Engineer: The target is an ATP-binding protein from Streptomyces, or possibly one domain of it. Its site combines a helical surface with neighbouring loops.

The target sequence is MSSATAPHRVSAAPSLAVTLENTPEAAAVARDVAGDFLKGLGPPPDRDASDAVVLIVSELVTNAVRHTLTRTCTLSLAAAPGTVTVAVSDASPRPPCERNPDVRGEGGGFGWPMVRRLAVSTSVETSAQGKTVTAVVAREGRRSA

Our starting minibinder, 67 residues in three helices, is SEEEREEERKRILKAFDIAEELAKEAFETLNEEELFEFFKELFEKHGIDLPDEIIKDLMVMVYRYLN

Modelled complex:
């Protein structure tokens, strides 16, 4: 087990970063990227952790592409012992919205409260050039060894 | 506590799975008020206890995931 080699493109700590265009398909592409990343981990996270990562990726990317001022965003994924970190960066300094959205409406809010509930920690760093929203997910729930 | 947060995460993830499986037609046929009641009843039938605010947030997440 400990002799297994990380994927050829990454260092000893698996990570990736991809640039996503602001299109209706961005969230679906991001979910596929996250799913492939998770499957490539040795071992992959449990189902609950994997599902949480994919849902968080979906929500963070959807928020980033809804800002009409940005043409792209960057999705970053990093695995560490016990965690997977999701980060989405874009050029909008506007922080995530807390309000409850209209389910189908364009004025719908962001799923930020849900992201905070699914992650073990979250952070938002903002500047004049944009923001990065980060969520850390436990790779394993509380299971006995 | 972290244990309480983890139990809530498990309920949310289970609720998401159930809704993803069973709510697609509801999104196509029901208005916002009817959708909320549909989700409340769905989760109650499956023994999932979630506050109304979480149910509303979950409805949005499921819709965006399916579309």
């Amino acid at each position: 087990m400990s002799s297994a080699t990380a994927p050829h493109r990454v260092s000893a700590a698996p990570s990736l970063a991809v640039t996503l265009e602001n299109t209706p398909e961005a969230a679906a592409v991001a979910r596929d990227v996250a799913g492939d990343f998770l499957k490539g981990l040795g071992p992959p996270p449990d189902r609950d952790a994997s599902d949480a990562v994919v849902l968080i990726v979906s929500e963070l990317v959807t928020n980033a592409v809804r800002h009409t001022l940005t043409r792209t965003c960057t999705l970053s994924l990093a695995a560490a012992p016990g965690t997977v970190t999701v980060a989405v960066s874009d050029a909008s300094p506007r922080p995530p919205c807390e309000r409850n959205p209209d389910v189908r409406g364009e004025g719908g809010g962001f799923g930020w409260p849900m992201v905070r509930r699914l992650a073990v920690s979250t952070s938002v760093e903002t500047s004049a050039q944009g923001k990065t929203v980060t969520a850390v997910v436990a790779r394993e729930g509380r299971r006995s060894a | 506590s972290e244990e309480e947060r983890e139990e809530e995460r498990k309920r949310i993830l289970k609720a998401f799975d159930i809704a993803e499986e069973l709510a697609k037609e509801a999104f196509e046929t029901l208005n916002e008020e009817e959708l909320f009641e549909f989700f409340k009843e769905l989760f109650e039938k499956h023994g999932i206890d979630l506050p109304d605010e979480i149910i509303k947030d979950l409805m949005v997440m499921v819709y965006r995931y399916l579309n």

Analyst: All structures and binding outcomes here are computational estimates, and none has been measured. The binder's first and third helices cover target L55, M114 and L118, while another patch holds the target loop at V103 and R104. Each step is compared with the incumbent, the best design so far.

Engineer: In the first helix, binder E6 contacts target G141 and R142, and F27 contacts target V103 and R104. Is binding worse or better with E6L and F27E?

Analyst: Worse, in the prediction. L6 only grazes target E140, E27 has no steady partner, and binder R9 trades three hydrogen bonds to the target backbone for one. Either change could be responsible.

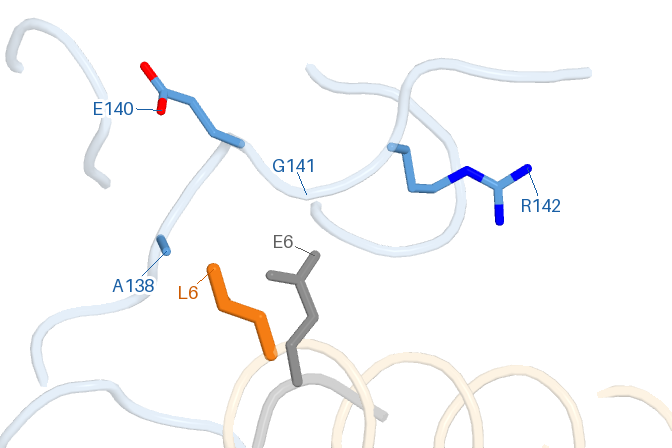
E6L near target E140, G141 and R142, with the old side chain gray, the new one orange and target residues blue. In every panel, a dashed line is a polar contact in that particular model; the text follows the consensus of the predictions, so the two can differ.

Engineer: Binder F16, also in the first helix, rests on target L55. Is the effect of F16Y on affinity positive, negative, or null?

Analyst: Negative, as modelled. Y16 still rests on L55, while binder E6 loses target G141. The added hydroxyl may fit poorly, though the contacts don't show why.

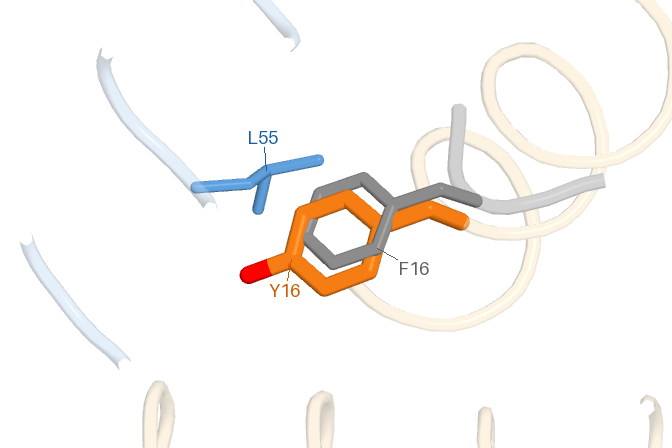
F16Y beside target L55.

Engineer: Binder L13 nestles among target D48, D51, A52 and L118, while E6 meets target G141 and R142. Would I regret ordering E6W with L13E?

Analyst: Probably; predicted binding gets far worse, and no reliable pose emerges. Glutamate beside two aspartates plausibly causes repulsion, but the tryptophan may contribute.

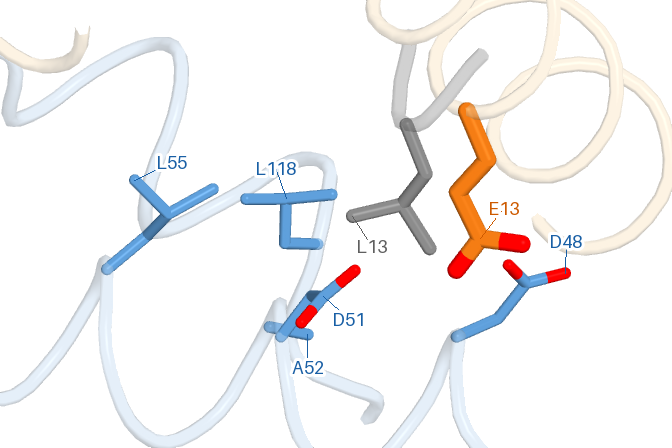
L13E among target D48, D51, A52 and L118.

Engineer: L13Y alters that same spot, and Y65N replaces a third-helix tyrosine lying against target R31 and L55. Is binding worse or better with both?

Analyst: Far worse, by prediction, with no dependable placement. Crowding at binder position 13 and lost packing at 65 are both possible causes.

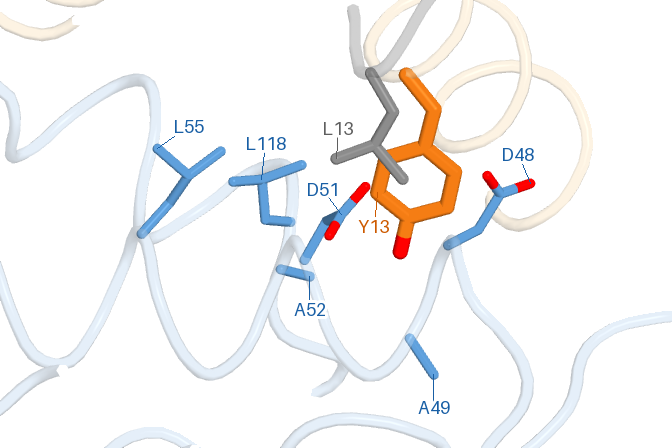
L13Y among target D48, D51, A52 and L118.

Engineer: Near the binder's amino terminus, E2 just brushes target V120. Is E2L positive, negative, or null for affinity?

Analyst: Roughly null, as computed, so the starting design stays. L2 finds no lasting contact, suggesting this position is peripheral.

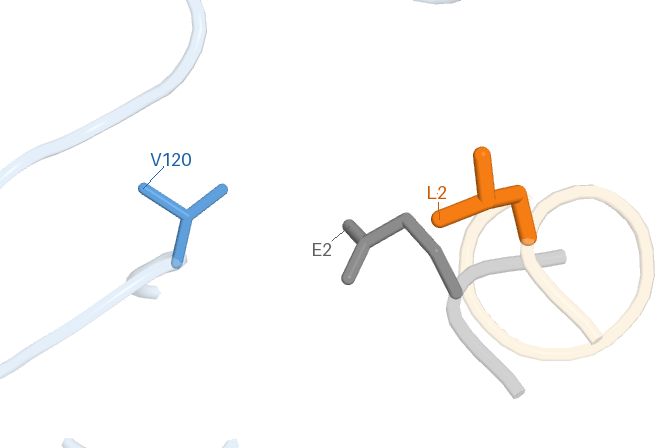
E2L near target V120.

Engineer: Back to binder F16, on target L55. Is F16H something I'd regret ordering?

Analyst: No, it improves predicted binding and becomes the incumbent. H16 keeps the L55 contact. Since tyrosine does worse, a smaller ring may fit better, but all three rings touch the same residue, so that is an inference.

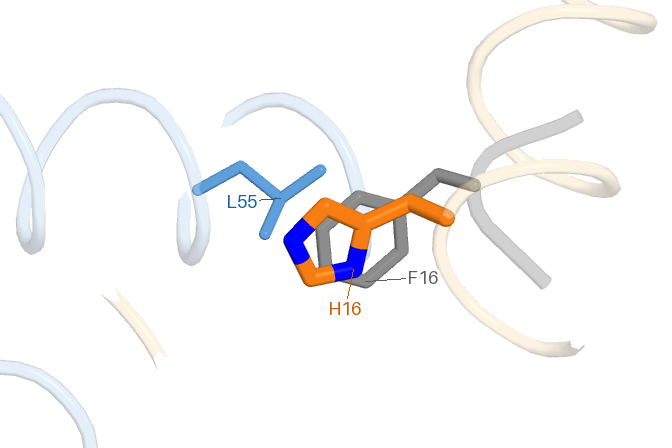
F16H beside target L55.

Engineer: In the third helix, binder D57 forms a salt bridge with target R117. Binder R64 forms one with target E59 and contacts T62 and N63. Is binding worse or better with D57H plus R64P?

Analyst: Far worse, computationally, with no trustworthy pose. Both charges are removed, and proline may distort the helix; their effects can't be separated.

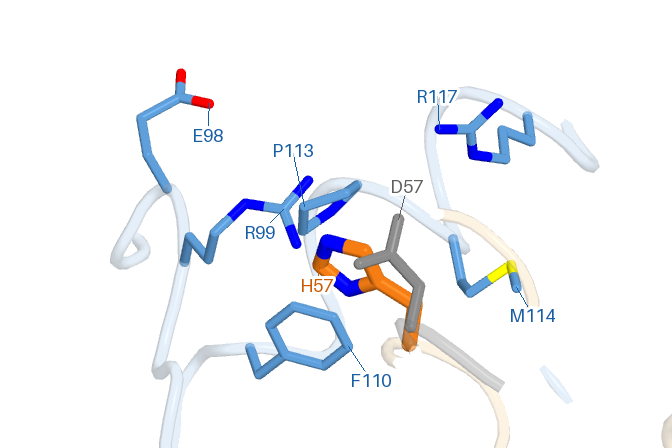
D57H, laid onto the earlier design's pose, near target R99, P113, M114 and R117.

Engineer: Binder F27 leans on target V103, and its backbone hydrogen-bonds to target R104. Is the effect of F27D positive, negative, or null?

Analyst: Strongly negative for predicted affinity. D27 makes no stable contact, and the binder's D57 bridge disappears too. A short, charged side chain probably can't replace the ring's hydrophobic packing.

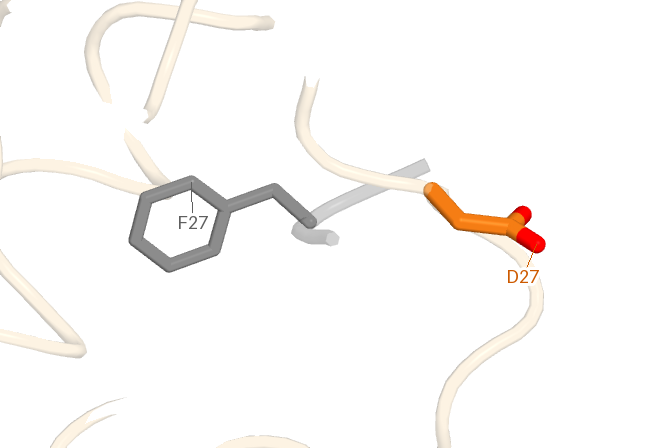
F27D, with the old binder laid onto the new pose and no target residue close enough to draw.

Engineer: Would I regret ordering D57Y, replacing the binder aspartate paired with target R117?

Analyst: Probably; modelled binding gets worse. Y57 touches target P101, P113 and M114 and hydrogen-bonds to the backbone of target R99. However, the R117 bridge goes, as does binder R64's bridge to target E59. The extra packing apparently doesn't repay those losses.

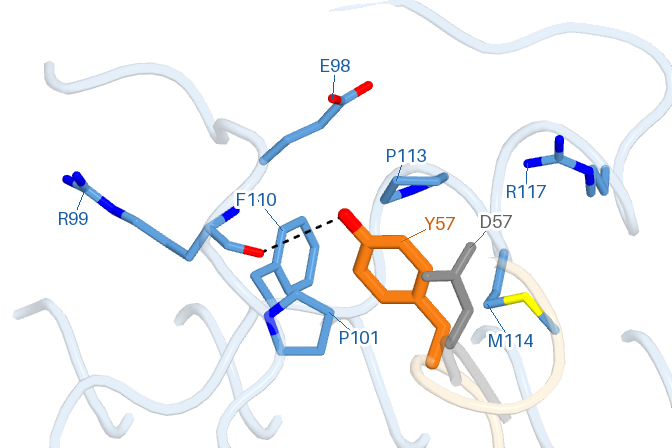
D57Y near target R99, P101, P113, M114 and R117.

Engineer: Binder L13 sits between target D48, D51, A52 and L118, and a helical turn away, binder D17 faces the like-charged D51. Is binding worse or better with L13R and D17Y?

Analyst: The prediction is far worse. R13 forms a salt bridge with target D48 but loses L118, and Y17 has no consistent partner. Lost hydrophobic packing may outweigh the new bridge, though neither change is isolated.

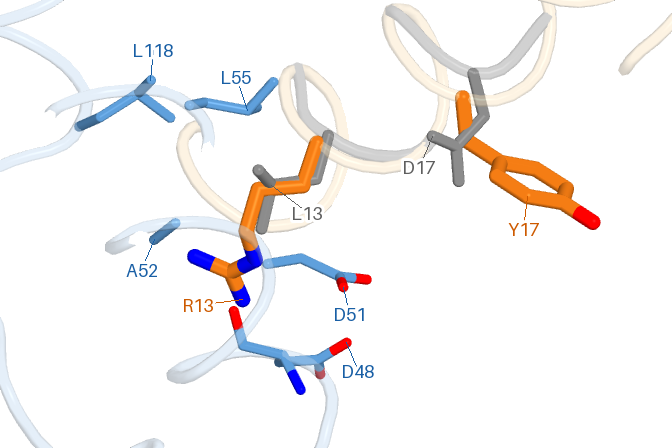
L13R and D17Y near target D48, D51, A52 and L118.

Engineer: In the second helix, binder E32 lies against target D102, despite their like charges, and V103, whose backbone it hydrogen-bonds. Is E32L positive, negative, or null?

Analyst: Negative for computed affinity. L32 touches V103 without the hydrogen bond, and binder F27, M59 and Y63 all lose that valine. A polar contact here may hold the target loop in place.

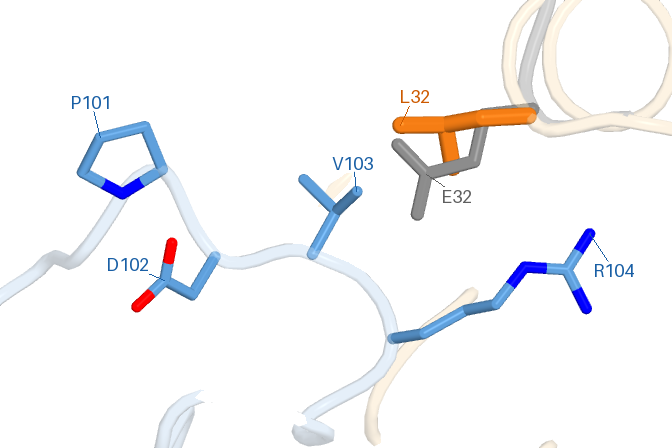
E32L beside target D102, V103 and R104.

Engineer: E32N changes that same loop contact, and D57E lengthens the binder's partner for target R117. Would I regret ordering the pair?

Analyst: Not really; predicted binding is about unchanged, and the incumbent stays. N32 hydrogen-bonds to target R104, while E57 keeps the bridge and touches target P113. Each seems to preserve the old residue's role.

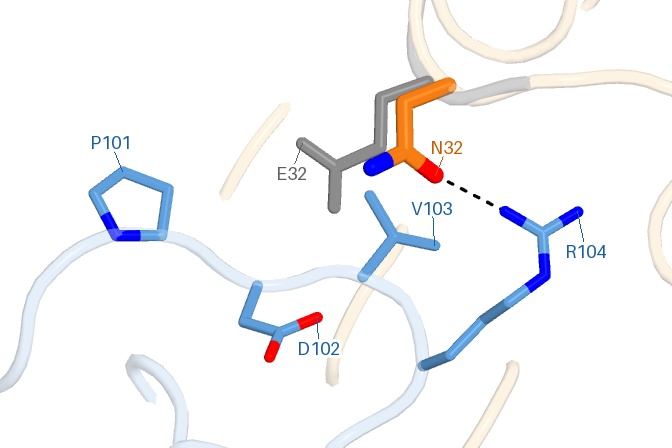
E32N beside target D102, V103 and R104.

Engineer: Binder Y63, in the third helix, lies against target V103 and R104. Is binding worse or better with Y63Q?

Analyst: Worse, as modelled. Q63 holds neither, and binder E32 loses its packing against V103. The loop probably benefits from the ring's broad surface.

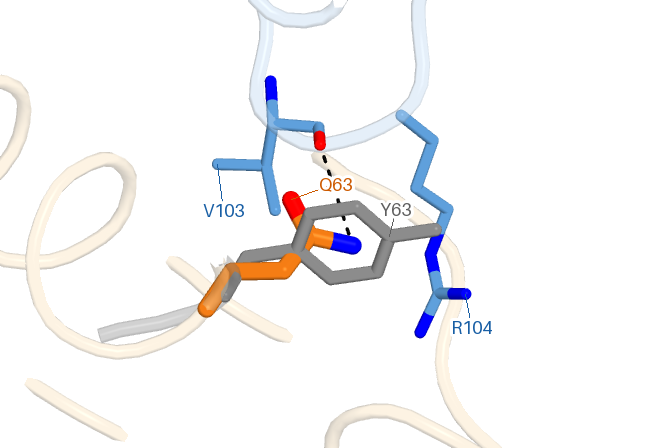
Y63Q beside target V103 and R104.

Engineer: L13F keeps the binder hydrophobic where it meets target D48, D51, A52 and L118. Is its effect positive, negative, or null?

Analyst: Strongly negative for expected affinity. F13 retains all but D51, yet binder R9 loses its hydrogen bonds to the backbone of target R117 and A119. The bulkier ring may nudge the first helix out of position.

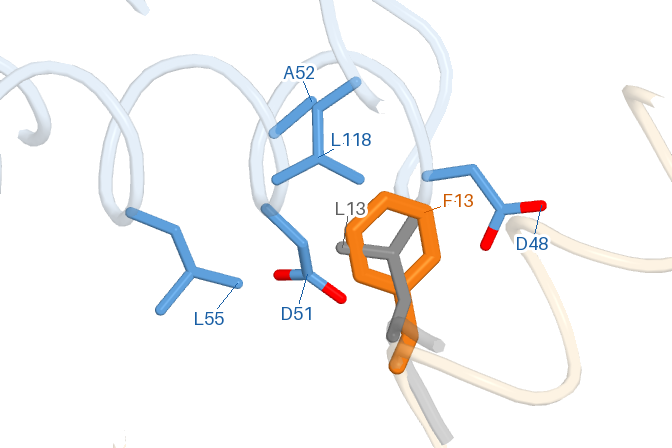
L13F among target D48, D51, A52 and L118.

Engineer: Binder D17 sits close to target D51, and I54, in the third helix, touches target R117. Would I regret ordering D17R with I54M?

Analyst: No, predicted binding improves, and both join H16 in the incumbent. R17 forms salt bridges with target D48 and D51, despite lying against positively charged target R47. M54 reaches target M114 as well as R117. Turning repulsion into attraction and extending the packing could each help, so neither gets sole credit.

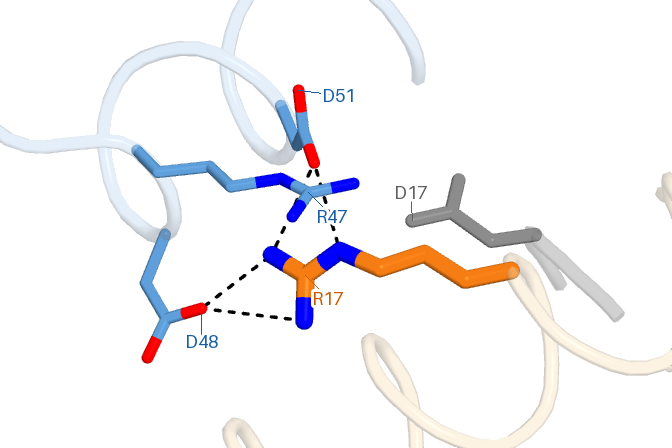
D17R near target R47, D48 and D51.

Engineer: In this incumbent, first-helix K10 skims target D48 and R143, while binder D57 now pairs with target R99 and touches M114. Is binding worse or better with K10R and D57E?

Analyst: Neither; it is predicted to be about the same, so they aren't kept. R10 only grazes target D48, and E57 switches to target R117 and P113. Exchanging one bridge for another may roughly balance out.

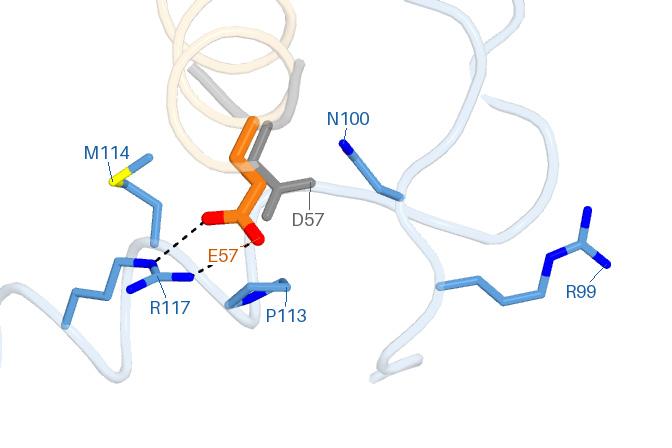
D57E near target R99, P113, M114 and R117.

Engineer: Binder Y65 covers target R31 and L55. Is the effect of Y65Q positive, negative, or null?

Analyst: Strongly negative, by prediction. Q65 keeps R31 but loses L55, suggesting that the ring's cover over this hydrophobic residue matters.

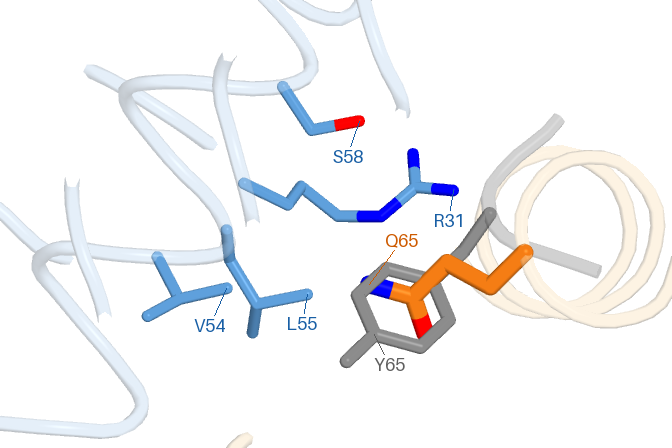
Y65Q near target R31, V54, L55 and S58.

Engineer: Binder F27 now has just its backbone hydrogen bond to target R104. Is F27W something I'd regret ordering?

Analyst: Probably; computed binding gets worse. W27 keeps that bond and adds packing against target V103, so the contacts don't explain the decline.

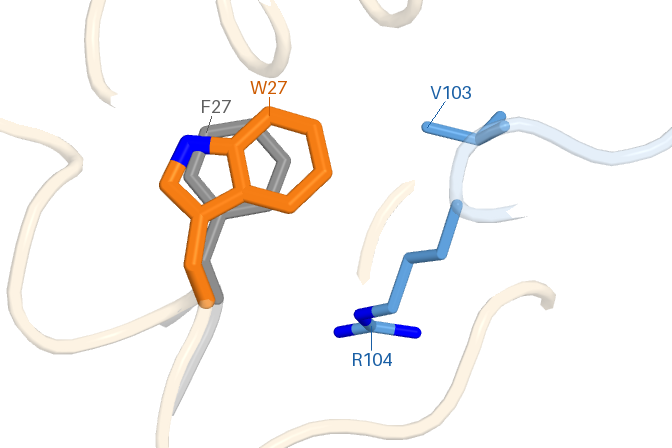
F27W beside target V103 and R104.

Engineer: Binder E6 now only brushes target G141 and R142, while R64 bridges to target E59 and touches T62 and F110. Is binding worse or better with E6L and R64Y?

Analyst: Worse, in the model. L6 meets target G141, and Y64 meets target T62, R66 and G109, but the bridge is gone. Binder R9 also loses its hold on target R117 and L118. Either loss could matter, and R9's similar shift in the earlier E6L step hints that L6 disturbs it.

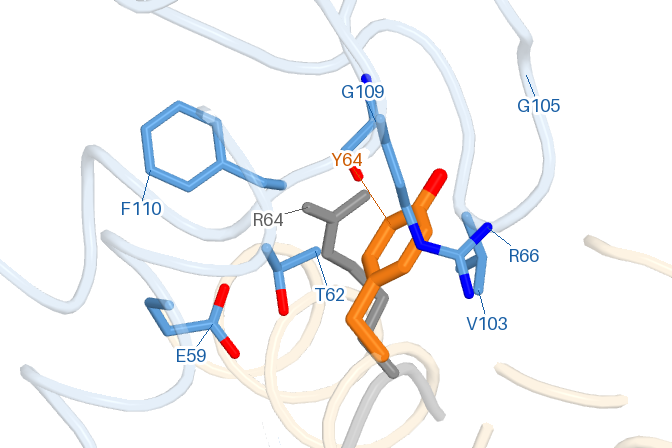
R64Y near target E59, T62, R66, G109 and F110.

Engineer: Which design comes out best overall?

Analyst: The incumbent carrying F16H, D17R and I54M. It is predicted to bind better than the start, and its interface is modelled with confidence.

Its sequence is SEEEREEERKRILKAHRIAEELAKEAFETLNEEELFEFFKELFEKHGIDLPDEMIKDLMVMVYRYLN

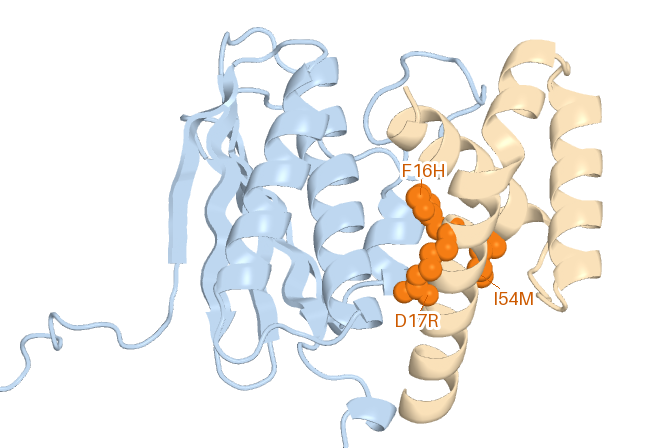
The final complex, with the target pale blue, the binder pale orange and the side chains changed by F16H, D17R and I54M as orange spheres.

Engineer: So what does this target want from a binder?

Analyst: On the binder's first helix, the predictions favor leucine at 13 against target A52 and L118, histidine at 16 on target L55, and R9 hydrogen-bonding to the target backbone. They favor arginine at 17, facing target D48 and D51, together with methionine at 54 on target M114.

Elsewhere on the third helix, they favor an acid at 57 for the target's arginines, arginine at 64 for target E59, and tyrosines at 63 and 65 for target V103 and L55, respectively. Near the target loop, they prefer binder F27 and a hydrogen-bonding side chain at 32.

They argue against bulk or charge at binder position 13, tyrosine at 16, acids or tryptophan at 27, and probably proline at 64. Extra contacts alone are a poor guide, especially when they cost a salt bridge.